# Edits to a minibinder against an archaeal PUA-like domain

The surface this binder covers is a largely hydrophobic stretch of helix and strand, bordered by lysines on one side and an arginine-rich segment on the other. It belongs to the rRNA small subunit methyltransferase F RNA-binding PUA-like domain-containing protein from Thermococci. All structures and outcomes described here are computed rather than measured.

Target sequence: MSDGKGNPRNEIGKTSDAELVKRLLMENYGYAPDLIYEIRGNHQKVYAYKPCELKISDTGRRGVYFGRIESDGIRLTIEGAFLVGPKATKNVVELDDERARRYLAGESVEVDVPDGWVLLKWRSYYLGSAKAKAGRLLNYVPKERRLRIGR

Starting 80-residue minibinder: MKKLFKGLTGREEILPIVLKAVARPLLFGSREEVVSFLKNFPGDFKKAAGDNEELKEKFENPESFSDEELKEVLKSLASA

This is the structural model for those sequences.
């Protein structure tokens, strides 16, 4: 038996960060924006940027936290989904107001879609991406971004 | 422009969460990309502007923003 499927970043040999990220974006969502991508941290966090024409000299950080490489695809933040979603060609799931509120509140919501990574669309916006599993969305909303219910 | 997104601090509605999140990627865009985006969502940004009538008028016609005004607006939104 061969050594099986390697880590997506290593399968391609000396592929640049951009080539790996773009391949995962095409596989999962069918669109890869022409951006500069950096993989940071433990080789999983993806930051993206363009040369900034609205130069913001007071920002010390480079790029937008775009997404995270997972073992079976790429997960997008709200920022990444904003950049990918409008031209994505597959795996886009639209949430009504009620489900979008529950998802942003940290709940796992029911969806009628196959297992896999999906972009979450609410009206003309995107809420990031999530893994659909057995008819439910796993929740990836960071604690500091969660909607407060009951107001 | 004075205080911009004064009332956009809660997490009780979806719109403030998503608008604050898109401000960061917009800060790295060209002026043309930012203006084009704003032209697609004037009602949402006007709602975010609350009672700031000058800012609302600018969101009705985003080409009227100077480059410095756009930076100030997006920084304010990102940090709201």
């Amino acid at each position: 038996m061969s050594d099986g499927k390697g880590n997506p970043r290593n399968e391609i040999g000396k592929t640049s960060d951009a080539e790996l990220v773009k391949r995962l974006l095409m596989e999962n969502y069918g669109y890869a924006p022409d951006l500069i991508y950096e993989i940071r941290g433990n080789h999983q966090k993806v930051y993206a940027y363009k040369p900034c024409e609205l130069k913001i000299s007071d920002t010390g950080r480079r790029g937008v936290y775009f997404g995270r490489i997972e073992s079976d695809g790429i997960r997008l933040t709200i920022e990444g989904a904003f950049l990918v979603g409008p031209k994505a060609t597959k795996n886009v799931v639209e949430l009504d107001d009620e489900r979008a509120r529950r998802y942003l509140a940290g709940e796992s919501v029911e969806v009628d879609v196959p297992d896999g990574w999906v972009l979450l669309k609410w009206r003309s916006y995107y809420l990031g991406s999530a893994k659909a599993k057995a008819g439910r969305l796993l929740n990836y909303v960071p604690k500091e971004r969660r909607l407060r219910i009951g107001r | 422009m004075k205080k911009l997104f004064k009332g956009l601090t809660g997490r009780e509605e979806i719109l403030p969460i998503v608008l604050k999140a898109v401000a960061r990627p917009l800060l790295f865009g060209s002026r043309e990309e930012v203006v084009s985006f704003l032209k697609n969502f004037p009602g949402d940004f006007k709602k975010a502007a609350g009672d700031n009538e000058e800012l609302k008028e600018k969101f009705e016609n985003p080409e009227s923003f100077s480059d410095e005004e756009l930076k100030e607006v997006l920084k304010s939104l990102a940090s709201a």

The binder's first helix lies across target Ile78, Phe82, Leu83, Leu104, Trp122 and Tyr125, while binder Arg11 hydrogen-bonds to the backbone of the arginine-rich segment. Each mutant is made from, and compared with, the baseline, meaning the best design so far.

## Gly29→Tyr

Binder Gly29, in the loop after the first helix, only grazes target Glu53 and Leu54. Were the binder to take on tyrosine here, the predicted result would be essentially no change in binding. The ring rests against target Lys50 and Leu83, apparently to little net benefit, and glycine stays.

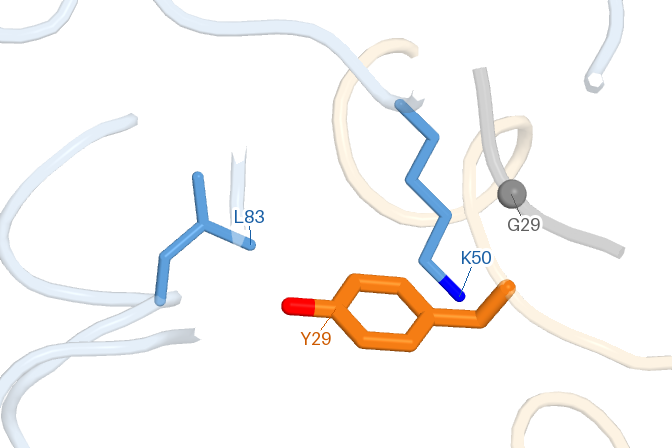
Gly29→Tyr beside target Lys50 and Leu83, with the old residue gray, the new one orange and the target's residues blue. Throughout, dashed lines are the polar contacts of just the one model drawn; the description keeps to bonds found in a majority of the models.

## Phe28→Met

Binder Phe28 ends the first helix and contacts target Val64. Once methionine is in the sequence, predicted affinity is higher. It keeps Val64 and adds target Leu35, Tyr49 and Lys50, suggesting that a slimmer side chain settles where the rigid ring cannot. This mutant becomes the baseline.

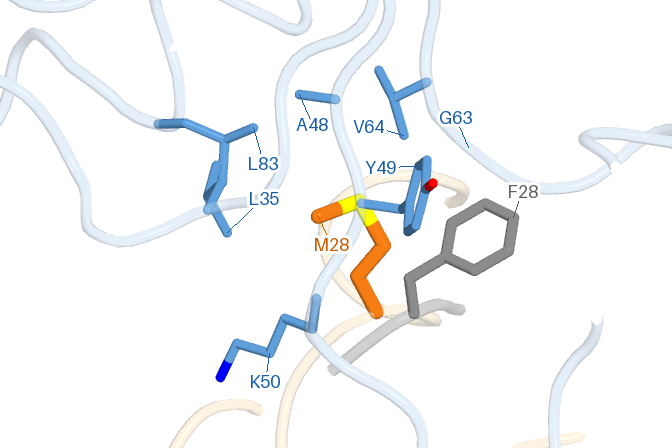
Phe28→Met among target Leu35, Tyr49, Lys50 and Val64.

## Ile17→Asp

Binder Ile17, in the first helix, leans on target Leu147. The prediction for aspartate, in summary, is a large setback. No reliable binding arrangement emerges, so its contacts are unknown, but burying a charge in hydrophobic surroundings is a plausible cost. Isoleucine stays.

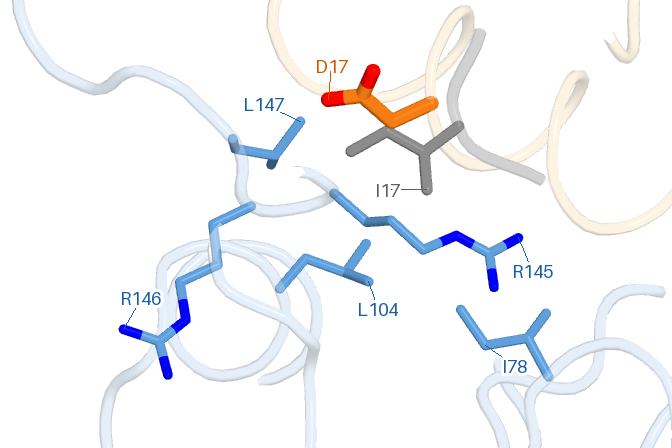
Ile17→Asp with target Ile78, Leu104 and Leu147.

## Ser30→Val

Binder Ser30 sits in a loop and makes no lasting contact with the target. All told, the valine mutant is predicted to bind no differently. Valine merely brushes target Glu53, probably too peripheral a contact to matter, and the edit is dropped.

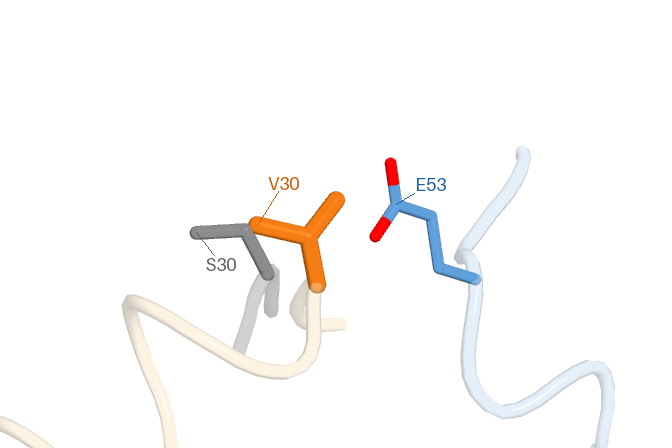
Ser30→Val near target Glu53.

## Met28→Asp

Binder Met28 nestles against target Leu35, Tyr49, Lys50 and Val64. Modelling flags aspartate as probably indistinguishable from the baseline. It retains Tyr49 and Val64, hydrogen-bonds to target Thr59 and the Lys50 backbone, and forms a salt bridge with target Lys55. These polar bonds seem to offset the lost packing. Methionine is kept.

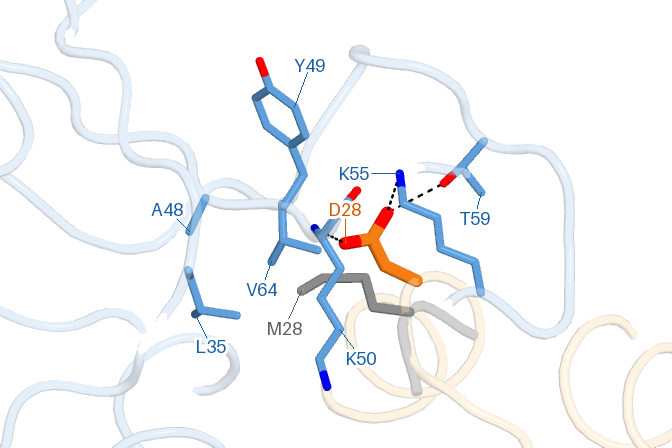
Met28→Asp among target Tyr49, Lys50, Lys55, Thr59 and Val64.

## Glu33→Pro

Binder Glu33, in the second helix, forms a salt bridge with target Lys50. Were proline to replace it, the expected result would be a large loss of binding. Proline touches target Leu83, the bridge disappears and the binder shifts on the target. Both the missing charge and proline's strain on a helix may contribute. Glutamate stays.

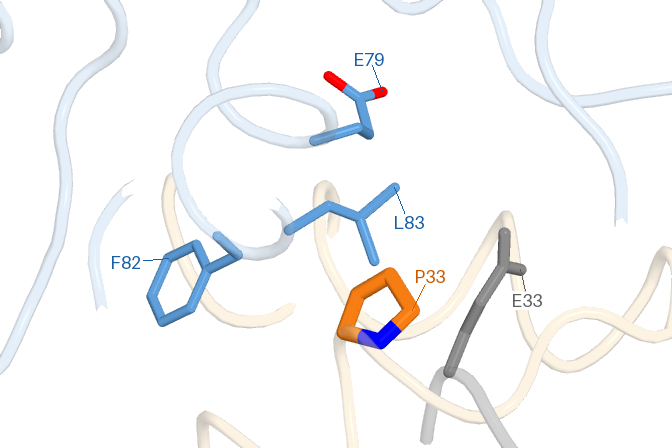
Glu33→Pro near target Glu79, Phe82 and Leu83, with the old binder superimposed on the new pose.

## Asp44→Gln

Binder Asp44, in the third helix, lies against target Tyr125 and hydrogen-bonds to it. Once glutamine is in place, computed affinity is lower. It scarcely reaches Tyr125, and binder Leu19 also loses contact with that ring. The shorter carboxylate probably suits the tyrosine hydroxyl better, and it is retained.

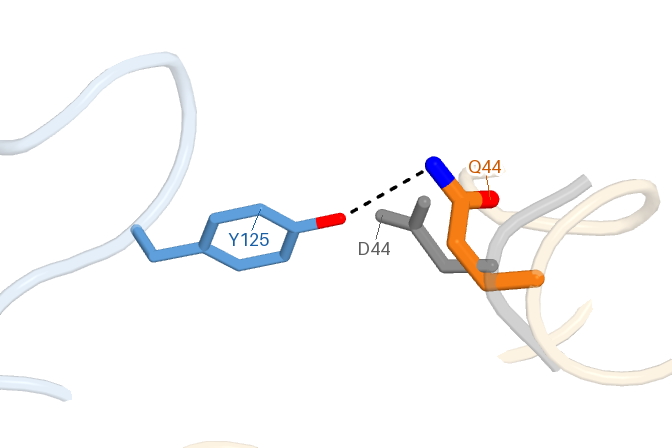
Asp44→Gln beside target Tyr125.

## Leu26→Val

Binder Leu26, late in the first helix, presses on target Phe82. In sum, valine is a predicted setback. It still touches Phe82, so the contacts alone do not explain the loss, although shorter reach or weaker helix propensity might. Leucine stays.

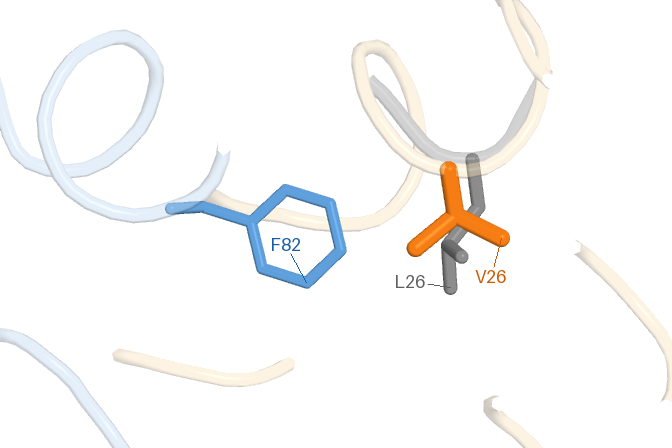
Leu26→Val beside target Phe82.

## Phe41→Leu

Binder Phe41 extends from a loop onto target Ser124 and Tyr125. Overall, the leucine mutant is expected to bind about as strongly as the baseline. Leucine makes no persistent target contact, and the hydrogen bond from binder Asp44 to Tyr125 also goes. The contacts do not explain why these losses are tolerated. The edit is not kept.

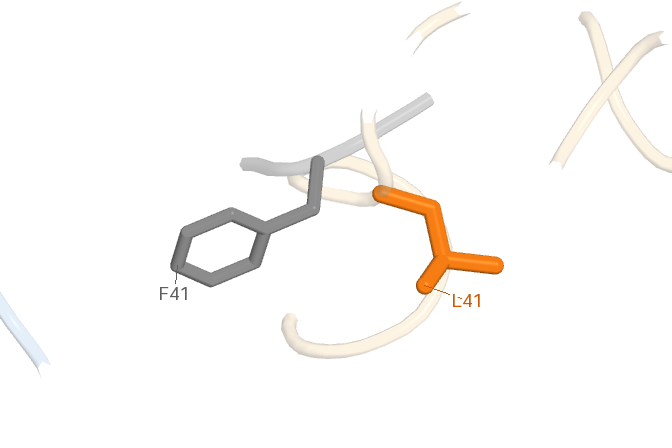
Phe41→Leu, with the old binder superimposed on the new pose and no target residue near enough to draw.

## Phe37→Tyr

Binder Phe37, in the second helix, meets target Phe82. The prediction flags tyrosine as probably level with the baseline. Its ring keeps the same contact and the added hydroxyl appears to find no partner. Phenylalanine remains.

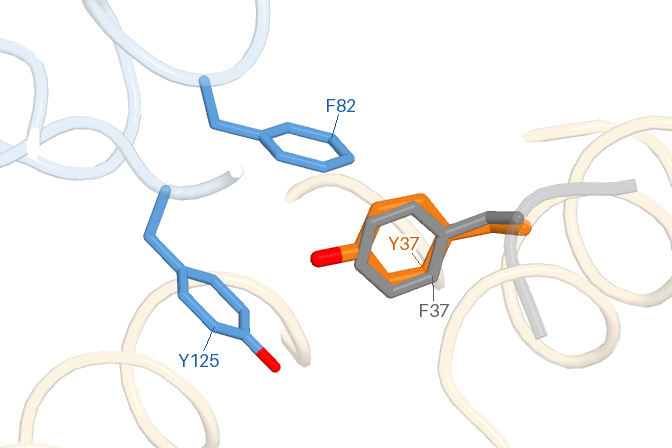
Phe37→Tyr with target Phe82 and Tyr125.

## Pro25→Tyr

Binder Pro25, in the first helix, fits among target Val64, Glu79, Phe82 and Leu83. Were the binder to take on tyrosine, the modelled result would be a loss of binding. Tyrosine keeps only Phe82 and Leu83, and binder Leu26 parts from Phe82. The ring is probably too bulky for this close approach, and a salt bridge gained between binder Arg24 and target Glu79 does not compensate. Proline stays.

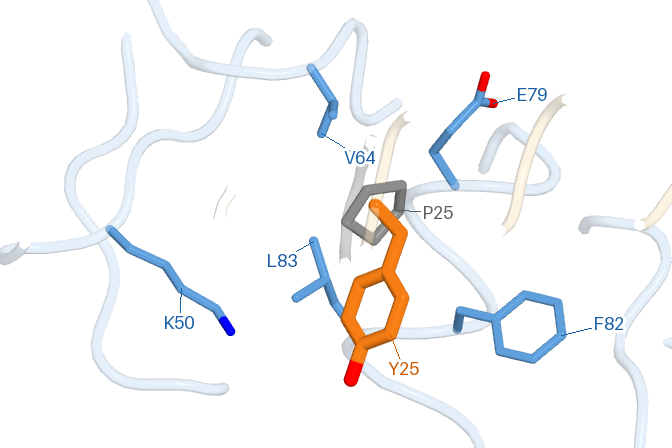
Pro25→Tyr among target Val64, Glu79, Phe82 and Leu83.

## Ile17→Val

This edit shortens binder Ile17, the partner of target Leu147, by one carbon. Once valine is in the sequence, predicted affinity is about the same. It only skims target Ile78, Arg145 and Leu147, so tight packing here seems dispensable. The baseline stands.

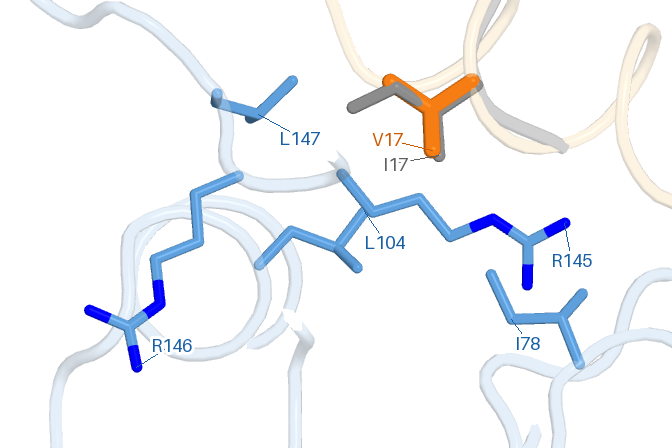
Ile17→Val with target Ile78, Arg145 and Leu147.

## Ile17→Leu

Leucine moves the branch point of binder Ile17, which rests on target Leu147. The computed outcome, in summary, is a neutral change. The Leu147 contact persists, as might be expected from a residue of equal size and similar hydrophobicity. Isoleucine is kept.

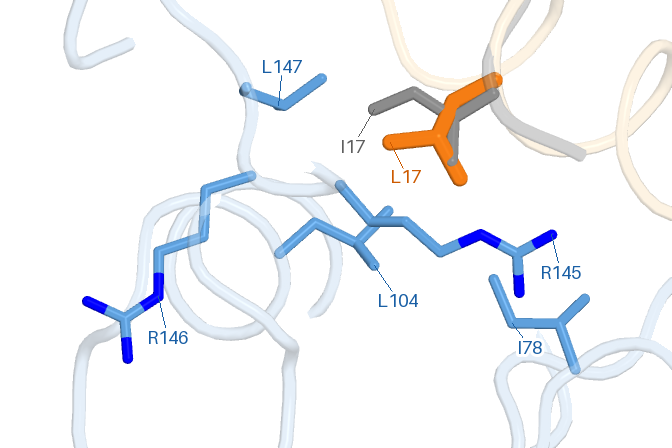
Ile17→Leu with target Ile78, Leu104 and Leu147.

## Ile17→Phe

An aromatic ring replaces binder Ile17 next to target Leu147. All told, this mutant is predicted to bind no differently. Phenylalanine reaches target Ile78, Leu104 and Arg145 as well as Leu147, but the cost of accommodating it may cancel the extra packing. The edit is set aside.

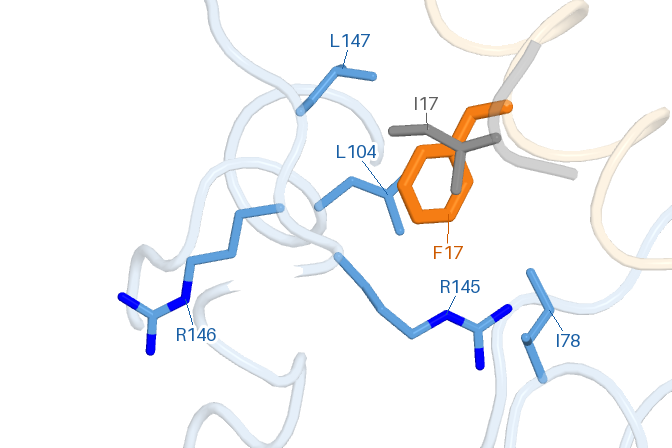
Ile17→Phe among target Ile78, Leu104, Arg145 and Leu147.

## Val18→Glu

Binder Val18, in the first helix, sits against target Tyr125. Modelling flags the glutamate mutant as probably far looser than the baseline. The binder can no longer be placed with confidence, and a likely reason is the cost of stripping water from a carboxylate on this aromatic patch. Valine stays.

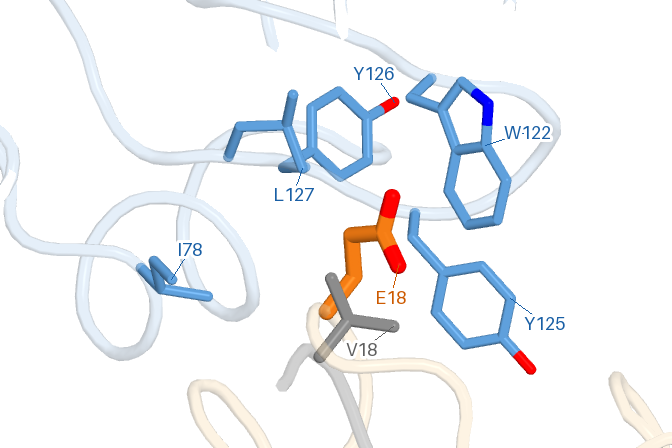
Val18→Glu, with the mutant superimposed on the baseline's pose, near target Trp122, Tyr125 and Leu127.

## Ile17→Trp

Tryptophan puts a double ring where binder Ile17 contacts target Leu147. Were the binder to adopt it, the predicted result would be a large loss of binding. It leaves Leu147 for target Ile78, Leu104 and Arg145, and hydrogen-bonds to the Arg145 backbone. These contacts do not account for so steep a drop, but since phenylalanine is tolerated, tryptophan may exceed the available room. Isoleucine remains.

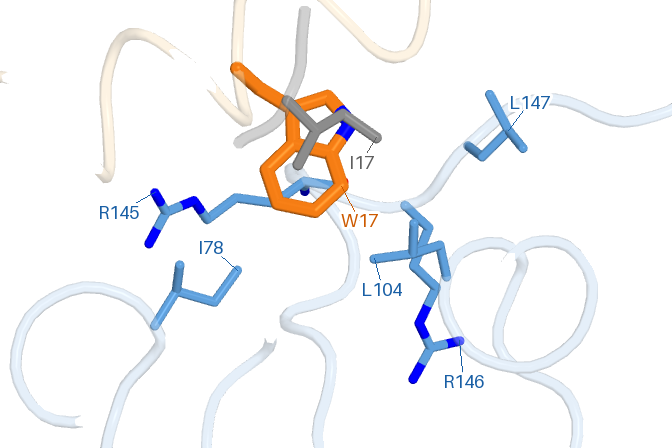
Ile17→Trp among target Ile78, Leu104, Arg145 and Leu147.

## Val18→Ile

This edit adds a carbon to binder Val18, which faces target Tyr125. Once isoleucine is in place, expected affinity is essentially unchanged. It touches target Trp122 and Leu127 as well as Tyr125, but valine apparently provides enough hydrophobic cover already and is retained.

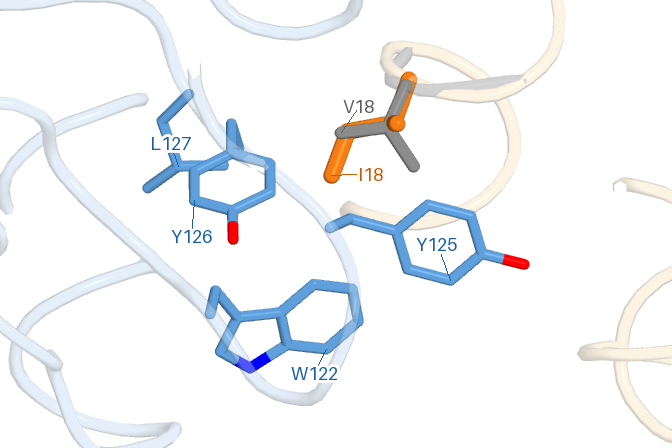
Val18→Ile beside target Trp122, Tyr125 and Leu127.

## Phe41→His

Histidine brings a polar ring to the loop where binder Phe41 covers target Ser124 and Tyr125. In summary, the edit is a predicted improvement. Histidine stays against Tyr125 and hydrogen-bonds to Ser124. Neither phenylalanine nor leucine makes that bond, which may explain the gain, although binder Arg11 also picks up hydrogen bonds to the target backbone. This mutant becomes the baseline.

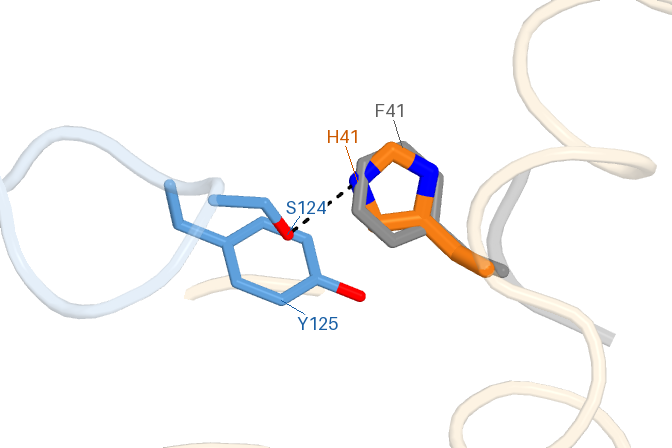
Phe41→His beside target Ser124 and Tyr125.

## Phe28→Met/Phe41→His and what the target favors

The best design carries Phe28→Met/Phe41→His. It is predicted to bind far better than the starting design, with a confidently modelled interface.

Final sequence: MKKLFKGLTGREEILPIVLKAVARPLLMGSREEVVSFLKNHPGDFKKAAGDNEELKEKFENPESFSDEELKEVLKSLASA

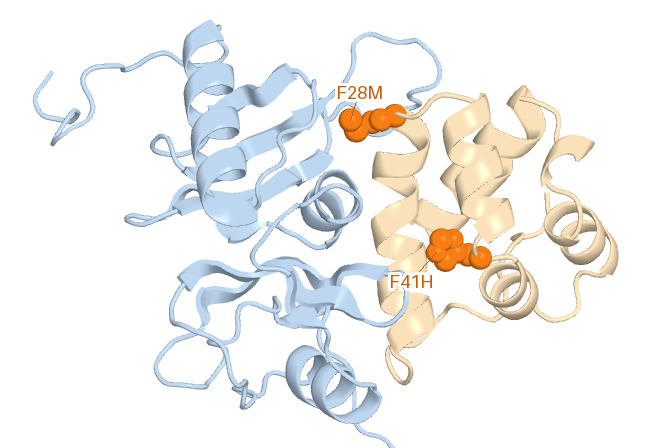
The whole final complex, with the target pale blue, the binder pale orange and the Phe28→Met/Phe41→His side chains as orange spheres.

The predictions favor a hydrophobic face on the binder's first helix. Binder Ile14, Leu15, Val18 and Leu19 cover the region around target Trp122 and Tyr125, while binder Val22, Pro25 and Leu26, joined by Phe37 from the second helix, gather around target Phe82. Binder position 17 accepts valine, leucine, isoleucine or phenylalanine, position 18 valine or isoleucine, and position 37 phenylalanine or tyrosine. At position 28, methionine or aspartate, both of which reach target Tyr49 and Lys50, is preferred to phenylalanine.

Around this core, the predictions favor well-matched polar partners: binder Glu33 for target Lys50, binder His41 for target Ser124 and binder Asp44 for target Tyr125. Binder Arg11 holds the target backbone in the models, although no edit tests it.

The edits to avoid are acidic residues at binder positions 17 and 18, tryptophan at 17 and proline at 33, followed by the less costly tyrosine at 25, valine at 26 and glutamine at 44. Extra contacts alone often leave predicted binding unchanged, so a side chain's size and polarity appear to matter more than how much of the target it touches.